The binder covers a patch of β-strands on its target, along with neighbouring loops and the edge of a helix. The target is a putative pterin-4-alpha-carbinolamine dehydratase from Christiangramia forsetii, and the binder is an antibody Fv. All structures and changes in binding described here come from computation, with none measured in an experiment.

Target sequence: MMNKLSEEEIQDKLKKFDGWTYAKKSIHTSFQFENFKEAFTVMTRIAFEAEAQQHHPNWGNVFNELEISLSTHDADGVTEKDFKLARAIEDIVESTN

Starting binder: VH: QVQLVQSGAEVKKPGASVKVSCKGSGYFIETGDIHWVRQAPGQRLEWIGEILLIADETKYNQKFKGRVTLTVDISASTAYMELSSLRSEDTAVYYCARYFQQTGKMIWGQGTLVTVSS VL: DVVMTQSPLSLPVTPGEPASISCRSSQSLLKSKGNYRLNWYLQKPGQSPQLLIYGASKRYSGVPDRFSGSGSGTDFTLKISRVEAEDVGVYYCMQSVETPFTFGQGTKVEIK

Modelled complex:
């Protein structure tokens, strides 16, 4: 997806995503899990989905916290690809304990 | 694990300022959503404000009329709340808290007693 | 601002008996489908508030299963199935659907 979204378009889409913030040409979120095993399990599931979509997050993990940032490098901003992955991340987290 | 450790108790005179620190570990300070709440003796808990550094967002309860300033020092992993023009009714325990917008969890520091007396 | 109203404000209990605390908000606390921004806290004497329940019904890590939360819309309930001596303190509900975050008056639970 080559089409960079405007800030207005991004904010409209974010109305459907709890806990995501647009800043610095990316959309960001944080998750807290019960423990490291759960965080790693979720990261593993996200990694497989990201590979299937050929779109990968910029993320970090400290113990039971996972920080995720999504952007599309070729567009120098946020595109529909970022929201597609964000939806999958939300679905994965919701289905995991 | 997320831990929030606040600075020690303070005694201040009316008209002075106080700056309470909140050192965090176990999370990323730049993307952490940090809130401040106070509890005056025998009173309701009262929300002071929020800072989310990554979004350059700071929100304040209008009750404080610009007397409060929230900041973050990334290199020190520390959030600060400064309250100026102190009055006796500002005597309270001040809490910092890590808020998780995905779930609504809010995890609090141990609290800092600020006593304002002449 | 969202007004949060707790009842009762004082709740003397006998150990081993159930307890129930009500929290009512002036507007819906629904954030998204099925997700309410209603938390319950216990503040034991001399301590900071401890999170018990978030999302109206989800127990925080380490909270005993004798604590449960329920409710939707504007009406929420915290139940303790069997009160223990360590459960004494002041219970607060909090909304985080919009800023300023607001709290109930508190319910003081004490053993009689």
């Amino acid at each position: 997806m080559m089409n960079k979204l405007s800030e207005e378009e991004i904010q409209d889409k974010l109305k459907k995503f709890d806990g995501w913030t647009y800043a610095k040409k990316s959309i960001h979120t944080s998750f807290q899990f019960e423990n490291f095993k759960e965080a790693f399990t979720v990261m593993t599931r996200i990694a497989f989905e990201a590979e299937a979509q050929q779109h990968h997050p910029n993320w970090g993990n400290v113990f039971n916290e996972l920080e995720i940032s999504l952007s599309t490098h070729d567009a120098d901003g946020v595109t529909e690809k970022d929201f597609k992955l964000a939806r999958a991340i939300e679905d994965i987290v919701e289905s995991t304990n | 694990q997320v831990q929030l450790v606040q600075s020690g108790a303070e005694v201040k005179k009316p008209g002075a300022s106080v700056k309470v620190s909140c050192k965090g570990s176990g999370y990323f300070i730049e993307t952490g959503d940090i809130h401040w709440v106070r509890q005056a003796p025998g009173q309701r808990l009262e929300w002071i404000g929020e800072i989310l550094l990554i979004a350059d967002e700071t929100k304040y309860n209008q009750k404080f009329k610009g007397r409060v300033t929230l900041t973050v020092d990334i290199s020190a992993s520390t959030a600060y709340m400064e309250l100026s023009s102190l009055r006796s009714e500002d005597t309270a325990v001040y809490y910092c808290a890590r808020y998780f917008q995905q779930t609504g969890k809010m995890i609090w520091g141990q609290g800092t007693l600020v006593t304002v007396s002449s | 601002d969202v007004v949060m109203t707790q009842s009762p404000l004082s709740l003397p209990v006998t150990p081993g008996e159930p307890a129930s605390i009500s929290c009512r908000s002036s507007q819906s606390l629904l954030k998204s489908k099925g997700n309410y921004r209603l938390n319950w806290y216990l503040q034991k004497p001399g301590q900071s508030p401890q999170l018990l329940i978030y999302g109206a019904s989800k127990r925080y890590s380490g909270v005993p299963d004798r604590f449960s939360g329920s409710g939707s819309g504007t009406d929420f309930t915290l139940k303790i199935s069997r009160v223990e001596a360590e459960d004494v303190g002041v219970y607060y509900c909090m909304q985080s659907v919009e800023t300023p975050f607001t709290f109930g008056q508190g319910t003081k639970v004490e053993i009689k």

Binder residues are marked HC (heavy chain) or LC (light chain) and numbered sequentially along each chain; unmarked residues belong to the target. Each variant is compared with the parent sequence, the best design up to that point.

## Variant 1: HC 27 and 52

Q: What is the effect of tryptophan in place of HC Tyr27, together with asparagine in place of HC Leu52?

A: The variant is a poorer predicted binder, and neither substitution is kept. In CDR-H1, tryptophan only grazes the target's Glu65, as tyrosine does. In CDR-H2, asparagine gives up leucine's faint contact with Thr21, while the backbone of neighbouring HC Leu53 gains a hydrogen bond to Lys24. These small shifts neither explain the decline nor show which substitution causes it.

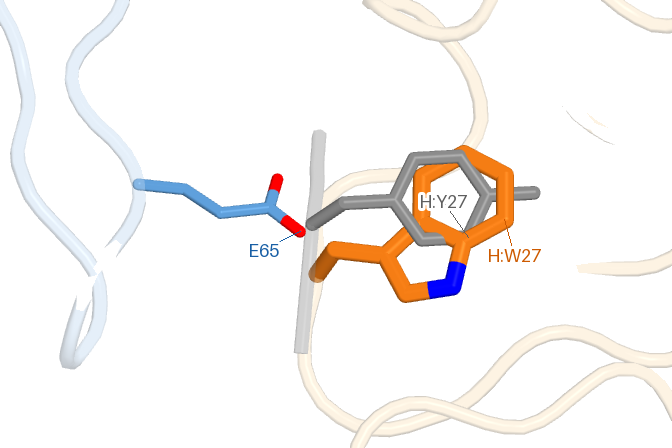
Tryptophan in place of HC Tyr27 near Glu65, with the old side chain gray, the new one orange and the target's residues blue. Only one of the repeated predictions is pictured each time, with dashes for its possible hydrogen bonds; a bond that most other predictions lack is treated as absent in the text.

## Variant 2: HC 28 and 105

Q: How does the design fare with asparagine in place of HC Phe28 and isoleucine in place of HC Lys105?

A: It scores below the parent sequence and is set aside. The CDR-H1 phenylalanine lies against Gly60, Asn61, Val62 and Glu67, whereas the smaller, polar asparagine just brushes Glu67. In CDR-H3, isoleucine's side chain cannot make lysine's hydrogen bond to Gln32. Lost packing on the strands is a plausible cause, though the two effects are not separated.

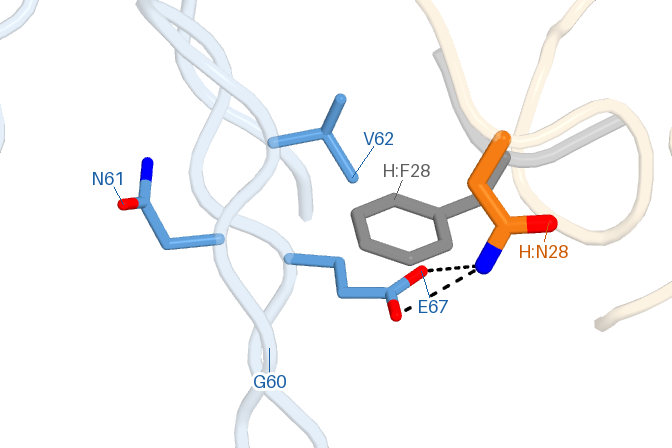
Asparagine in place of HC Phe28, with target Gly60, Asn61, Val62 and Glu67.

## Variant 3: LC 37

Q: What follows from asparagine in place of LC Arg37?

A: Predicted binding is about the same, so the parent sequence stays. This CDR-L1 arginine hardly reaches Asp18, and asparagine makes no lasting contact. With no salt bridge to break, the charge seems dispensable.

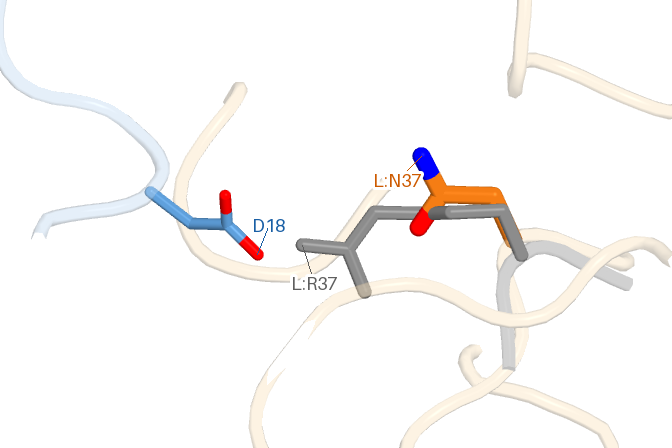
Asparagine in place of LC Arg37, with target Asp18.

## Variant 4: HC 54 and 98

Q: What happens with proline in place of HC Ile54 and serine in place of HC Arg98?

A: The result is a far poorer predicted binder, and both are discarded. In the parent sequence, the CDR-H2 isoleucine rests on His28 and the CDR-H3 arginine forms a salt bridge with Glu65. The variant cannot be placed reliably on the target, so its contacts are unknown. Serine lacks the charge to pair with glutamate, and proline may distort its loop; either or both could be responsible.

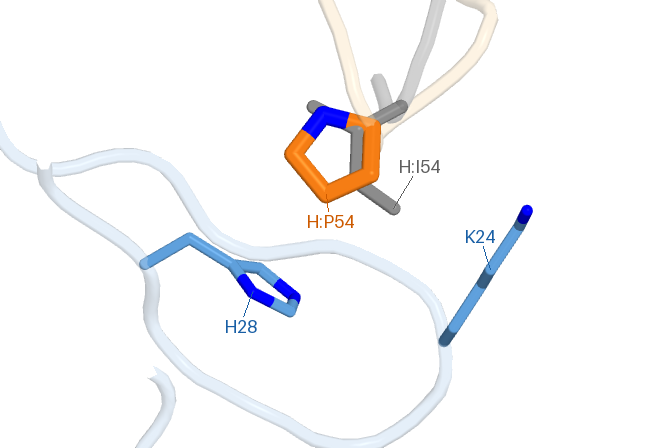
Proline in place of HC Ile54, with target Lys24 and His28.

## Variant 5: LC 60

Q: How does histidine in place of LC Tyr60 compare?

A: It scores about level with the parent sequence and is not adopted. Either ring at this CDR-L2 position only skims Gln32, so the interface changes little.

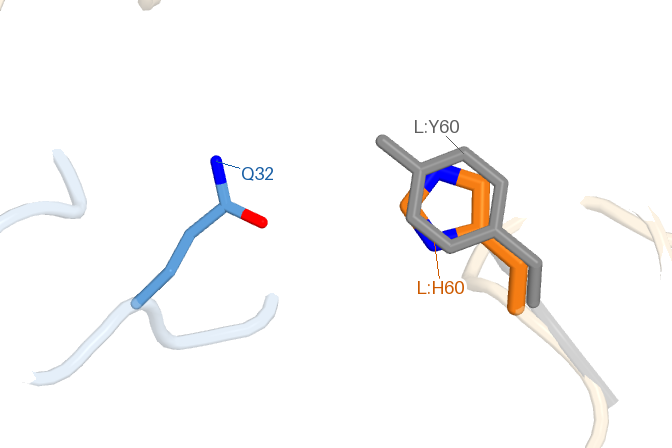
Histidine in place of LC Tyr60, with target Gln32.

## Variant 6: LC 60

Q: What does arginine in place of LC Tyr60 do?

A: Predicted binding hardly moves, and tyrosine stays. Arginine loses the marginal contact with Gln32, and the hydrogen bond from HC Lys105 to Gln32 also disappears. That bond may therefore be worth little, which points tentatively to HC Phe28 as the greater loss in variant 2.

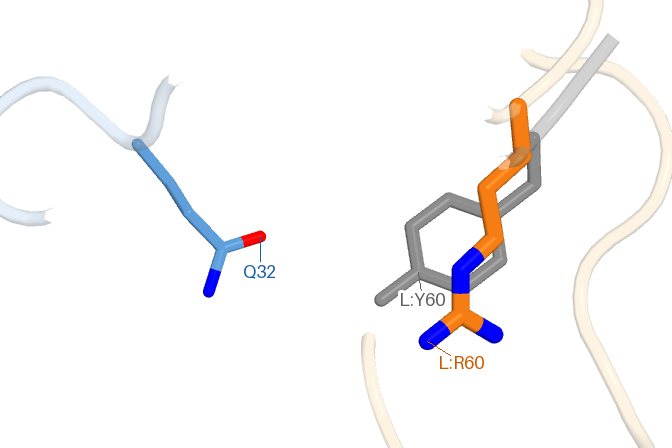
Arginine in place of LC Tyr60, with target Gln32.

## Variant 7: HC 31

Q: What comes of isoleucine in place of HC Thr31?

A: The two designs score alike, and threonine is retained. This CDR-H1 threonine both packs against Glu67 and hydrogen-bonds to it; isoleucine keeps only the packing. Perhaps the bond adds little, or the extra nonpolar surface makes up for it.

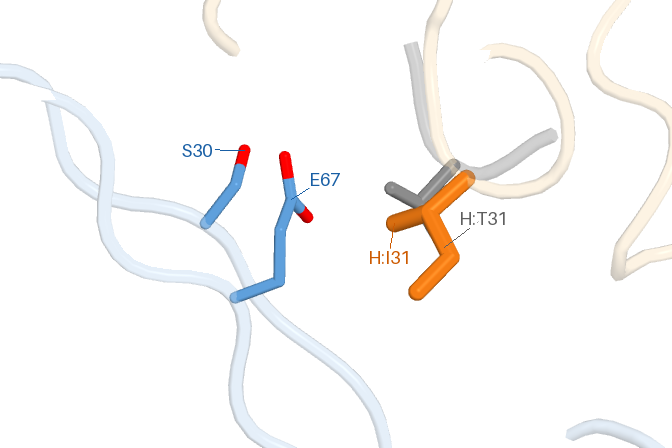
Isoleucine in place of HC Thr31, with target Ser30 and Glu67.

## Variant 8: LC 60

Q: Where does serine in place of LC Tyr60 rank?

A: It is a comparable predicted binder, leaving the parent sequence unchanged. The short serine loses even tyrosine's light touch on Gln32. Since histidine, arginine and serine are all tolerated, this side chain appears to contribute little in this design.

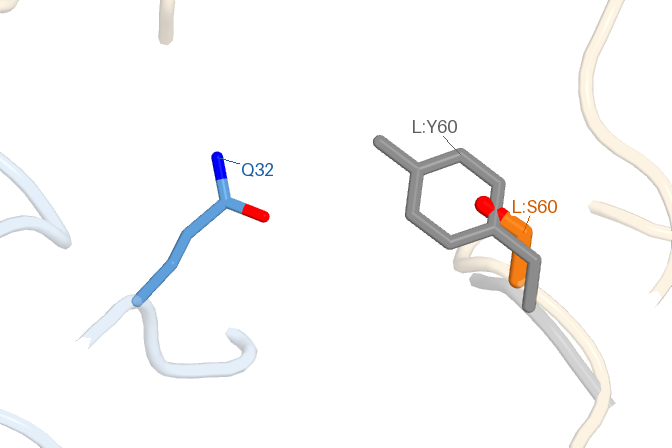
Serine in place of LC Tyr60, with target Gln32.

## Variant 9: HC 26

Q: What is the outcome with glutamine in place of HC Gly26?

A: This variant scores below the parent sequence and is dropped. The CDR-H1 glycine sits just within reach of Val62 and Glu65. The variant's modelled placement is too uncertain for contacts to supply a reason. A side chain might crowd this spot, or the loop might need a backbone shape that glycine adopts more easily.

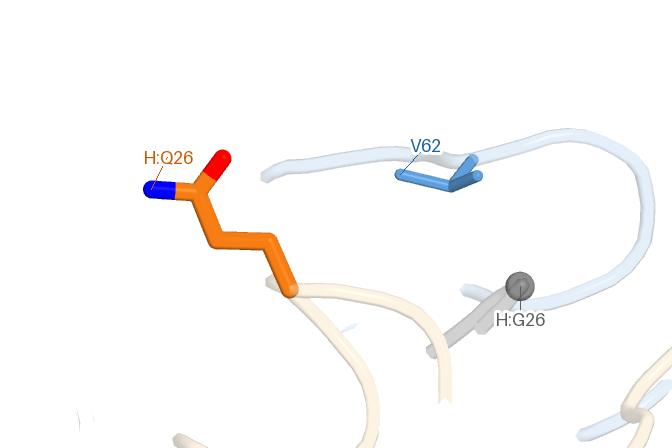
Glutamine in place of HC Gly26 near target Val62, with the variant laid onto the pose of the parent sequence.

## Variant 10: LC 35

Q: How does the design respond to lysine in place of LC Asn35?

A: It becomes a better predicted binder, and the lysine joins the parent sequence. Asparagine at this CDR-L1 position has no stable contact, whereas lysine forms a salt bridge with Glu94 on the target's helix. Its length and positive charge probably account for the gain. HC Arg98 also picks up a hydrogen bond to Ser30.

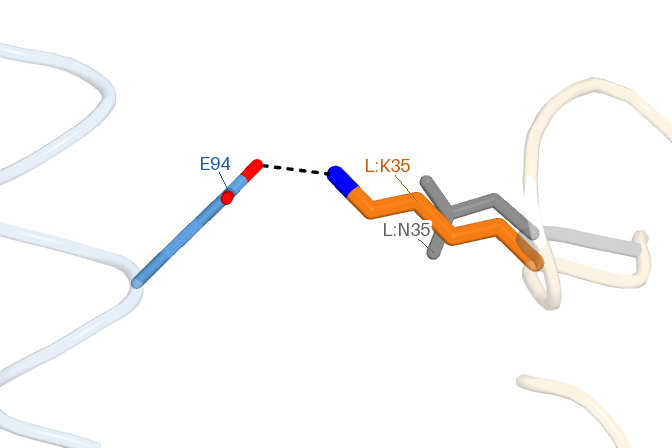
Lysine in place of LC Asn35, with target Glu94.

## Variant 11: LC 61

Q: What is the effect of arginine in place of LC Ser61?

A: The variant scores much like the parent sequence and is not carried forward. The CDR-L2 serine hydrogen-bonds to Glu34, in a target loop. Arginine lies against that glutamate without forming a salt bridge, so a positive charge near an acid does not guarantee a gain.

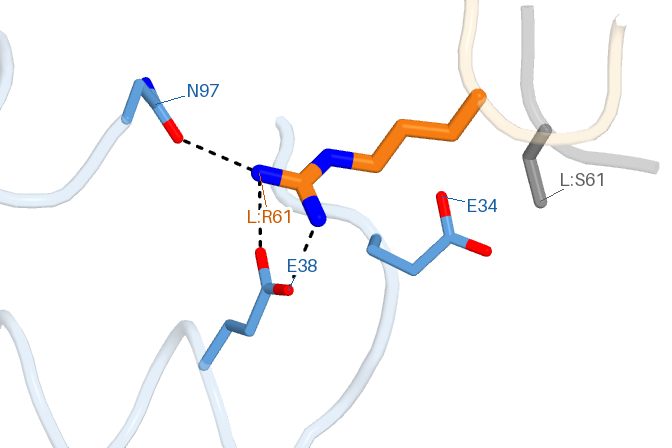
Arginine in place of LC Ser61, with target Glu34, Glu38 and Asn97.

## Variant 12: HC 100

Q: What happens with tyrosine in place of HC Phe100?

A: This variant scores far above the parent sequence and replaces it. The CDR-H3 phenylalanine packs against Gln32 and Glu65. Tyrosine keeps both contacts, reaches the target's Phe31 and adds a hydrogen bond to Glu65. The likely advantage is a hydroxyl that can engage the carboxylate while the ring stays seated.

The surroundings adjust too: HC Tyr27 and HC Phe28 settle against Glu65 as HC Val2 loses its packing there, and LC Tyr60 gains a hydrogen bond to Gln32.

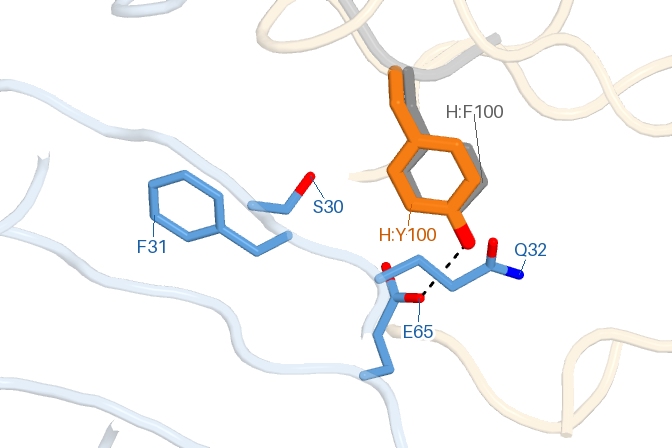
Tyrosine in place of HC Phe100, with target Ser30, Phe31, Gln32 and Glu65.

## Variant 13: HC 31 and 53

Q: What follows from phenylalanine in place of HC Thr31, with isoleucine in place of HC Leu53?

A: The pair gives a better predicted binder, and both enter the parent sequence. Phenylalanine trades threonine's hydrogen bond to Glu67 for packing against His28 and Glu67. At HC 53, in CDR-H2, neither side chain stays in touch with the target.

Elsewhere, HC Arg98 gains a salt bridge with Glu67, HC Ile54 meets Thr21 and HC Val2 returns to Glu65. The salt bridge from HC Glu30 to Lys24 is lost, as is the packing of HC Phe28 on Glu65 and of HC Tyr100 on the target's Phe31. The ring's reach to His28, which isoleucine lacks in variant 7, may explain the gain, but neither substitution is tested alone.

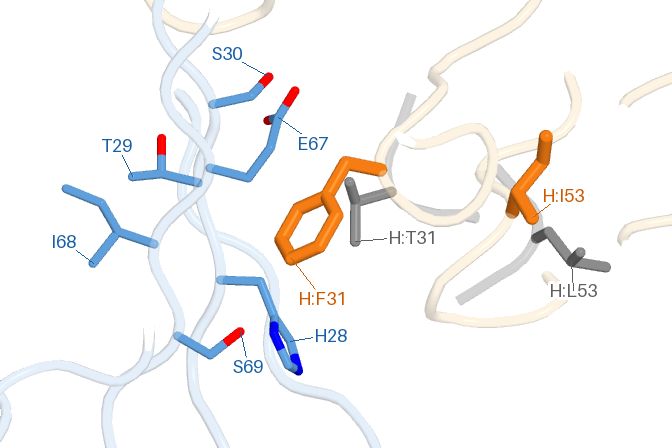
Phenylalanine in place of HC Thr31 and isoleucine in place of HC Leu53, with target residues including His28, Ser30 and Glu67.

## Variant 14: LC 61

Q: How does proline in place of LC Ser61 fare?

A: There is no clear change in predicted binding, and serine remains. Like arginine, proline rests against Glu34 and gives up the hydrogen bond, suggesting that this bond is easily replaced.

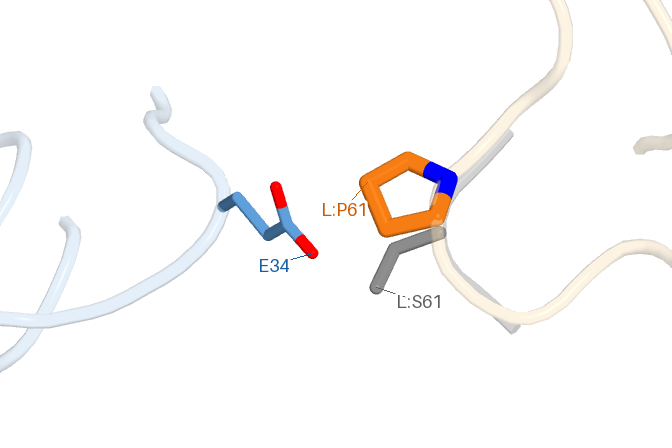
Proline in place of LC Ser61, with target Glu34.

## Variant 15: HC 28

Q: What does isoleucine in place of HC Phe28 do?

A: It scores on a par with the parent sequence, which is retained. Isoleucine still covers Gly60 and Glu67 but no longer Asn61 or Val62, while HC Phe31 gains contact with Ile68. A smaller hydrophobic side chain seems sufficient, at least with HC Phe31 nearby.

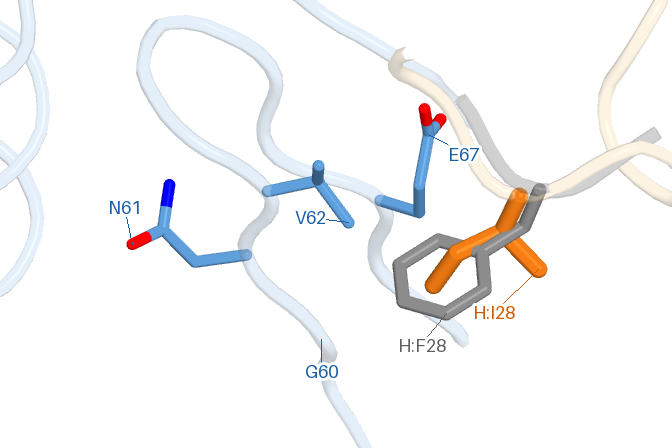
Isoleucine in place of HC Phe28, with target Gly60, Asn61, Val62 and Glu67.

## The design and its target

Variant 13 is the best overall and a far better predicted binder than the start. It carries lysine at LC 35, tyrosine at HC 100, phenylalanine at HC 31 and isoleucine at HC 53, and its interface is modelled with confidence.

Final binder: VH: QVQLVQSGAEVKKPGASVKVSCKGSGYFIEFGDIHWVRQAPGQRLEWIGEILIIADETKYNQKFKGRVTLTVDISASTAYMELSSLRSEDTAVYYCARYYQQTGKMIWGQGTLVTVSS VL: DVVMTQSPLSLPVTPGEPASISCRSSQSLLKSKGKYRLNWYLQKPGQSPQLLIYGASKRYSGVPDRFSGSGSGTDFTLKISRVEAEDVGVYYCMQSVETPFTFGQGTKVEIK

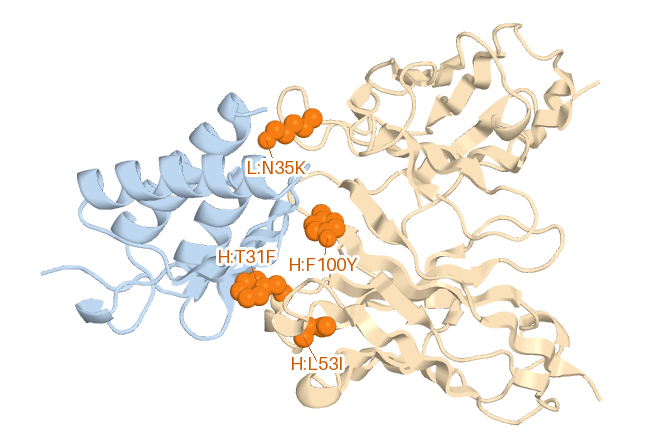
The whole final complex, with the target pale blue, the binder pale orange and side chains that differ from the start as orange spheres.

The predictions favor hydrophobic packing across the target's strands, combined with partners for its glutamates. The clearest preference is tyrosine at HC 100, packing against and hydrogen-bonding to Gln32 and Glu65. Arginine at HC 98 pairs with Glu65 and Glu67, and lysine at LC 35 with Glu94. Phenylalanine or isoleucine suits HC 28, while HC Phe31 and HC Ile54 cover His28. HC Gln102 hydrogen-bonds to Thr29, Glu90 and the Asp18 backbone, though no variant tests it.

The substitutions tried at LC 37, 60 and 61 make little predicted difference. The predictions disfavor glutamine at HC 26 and the paired changes of tryptophan at HC 27 with asparagine at HC 52, asparagine at HC 28 with isoleucine at HC 105, and above all proline at HC 54 with serine at HC 98.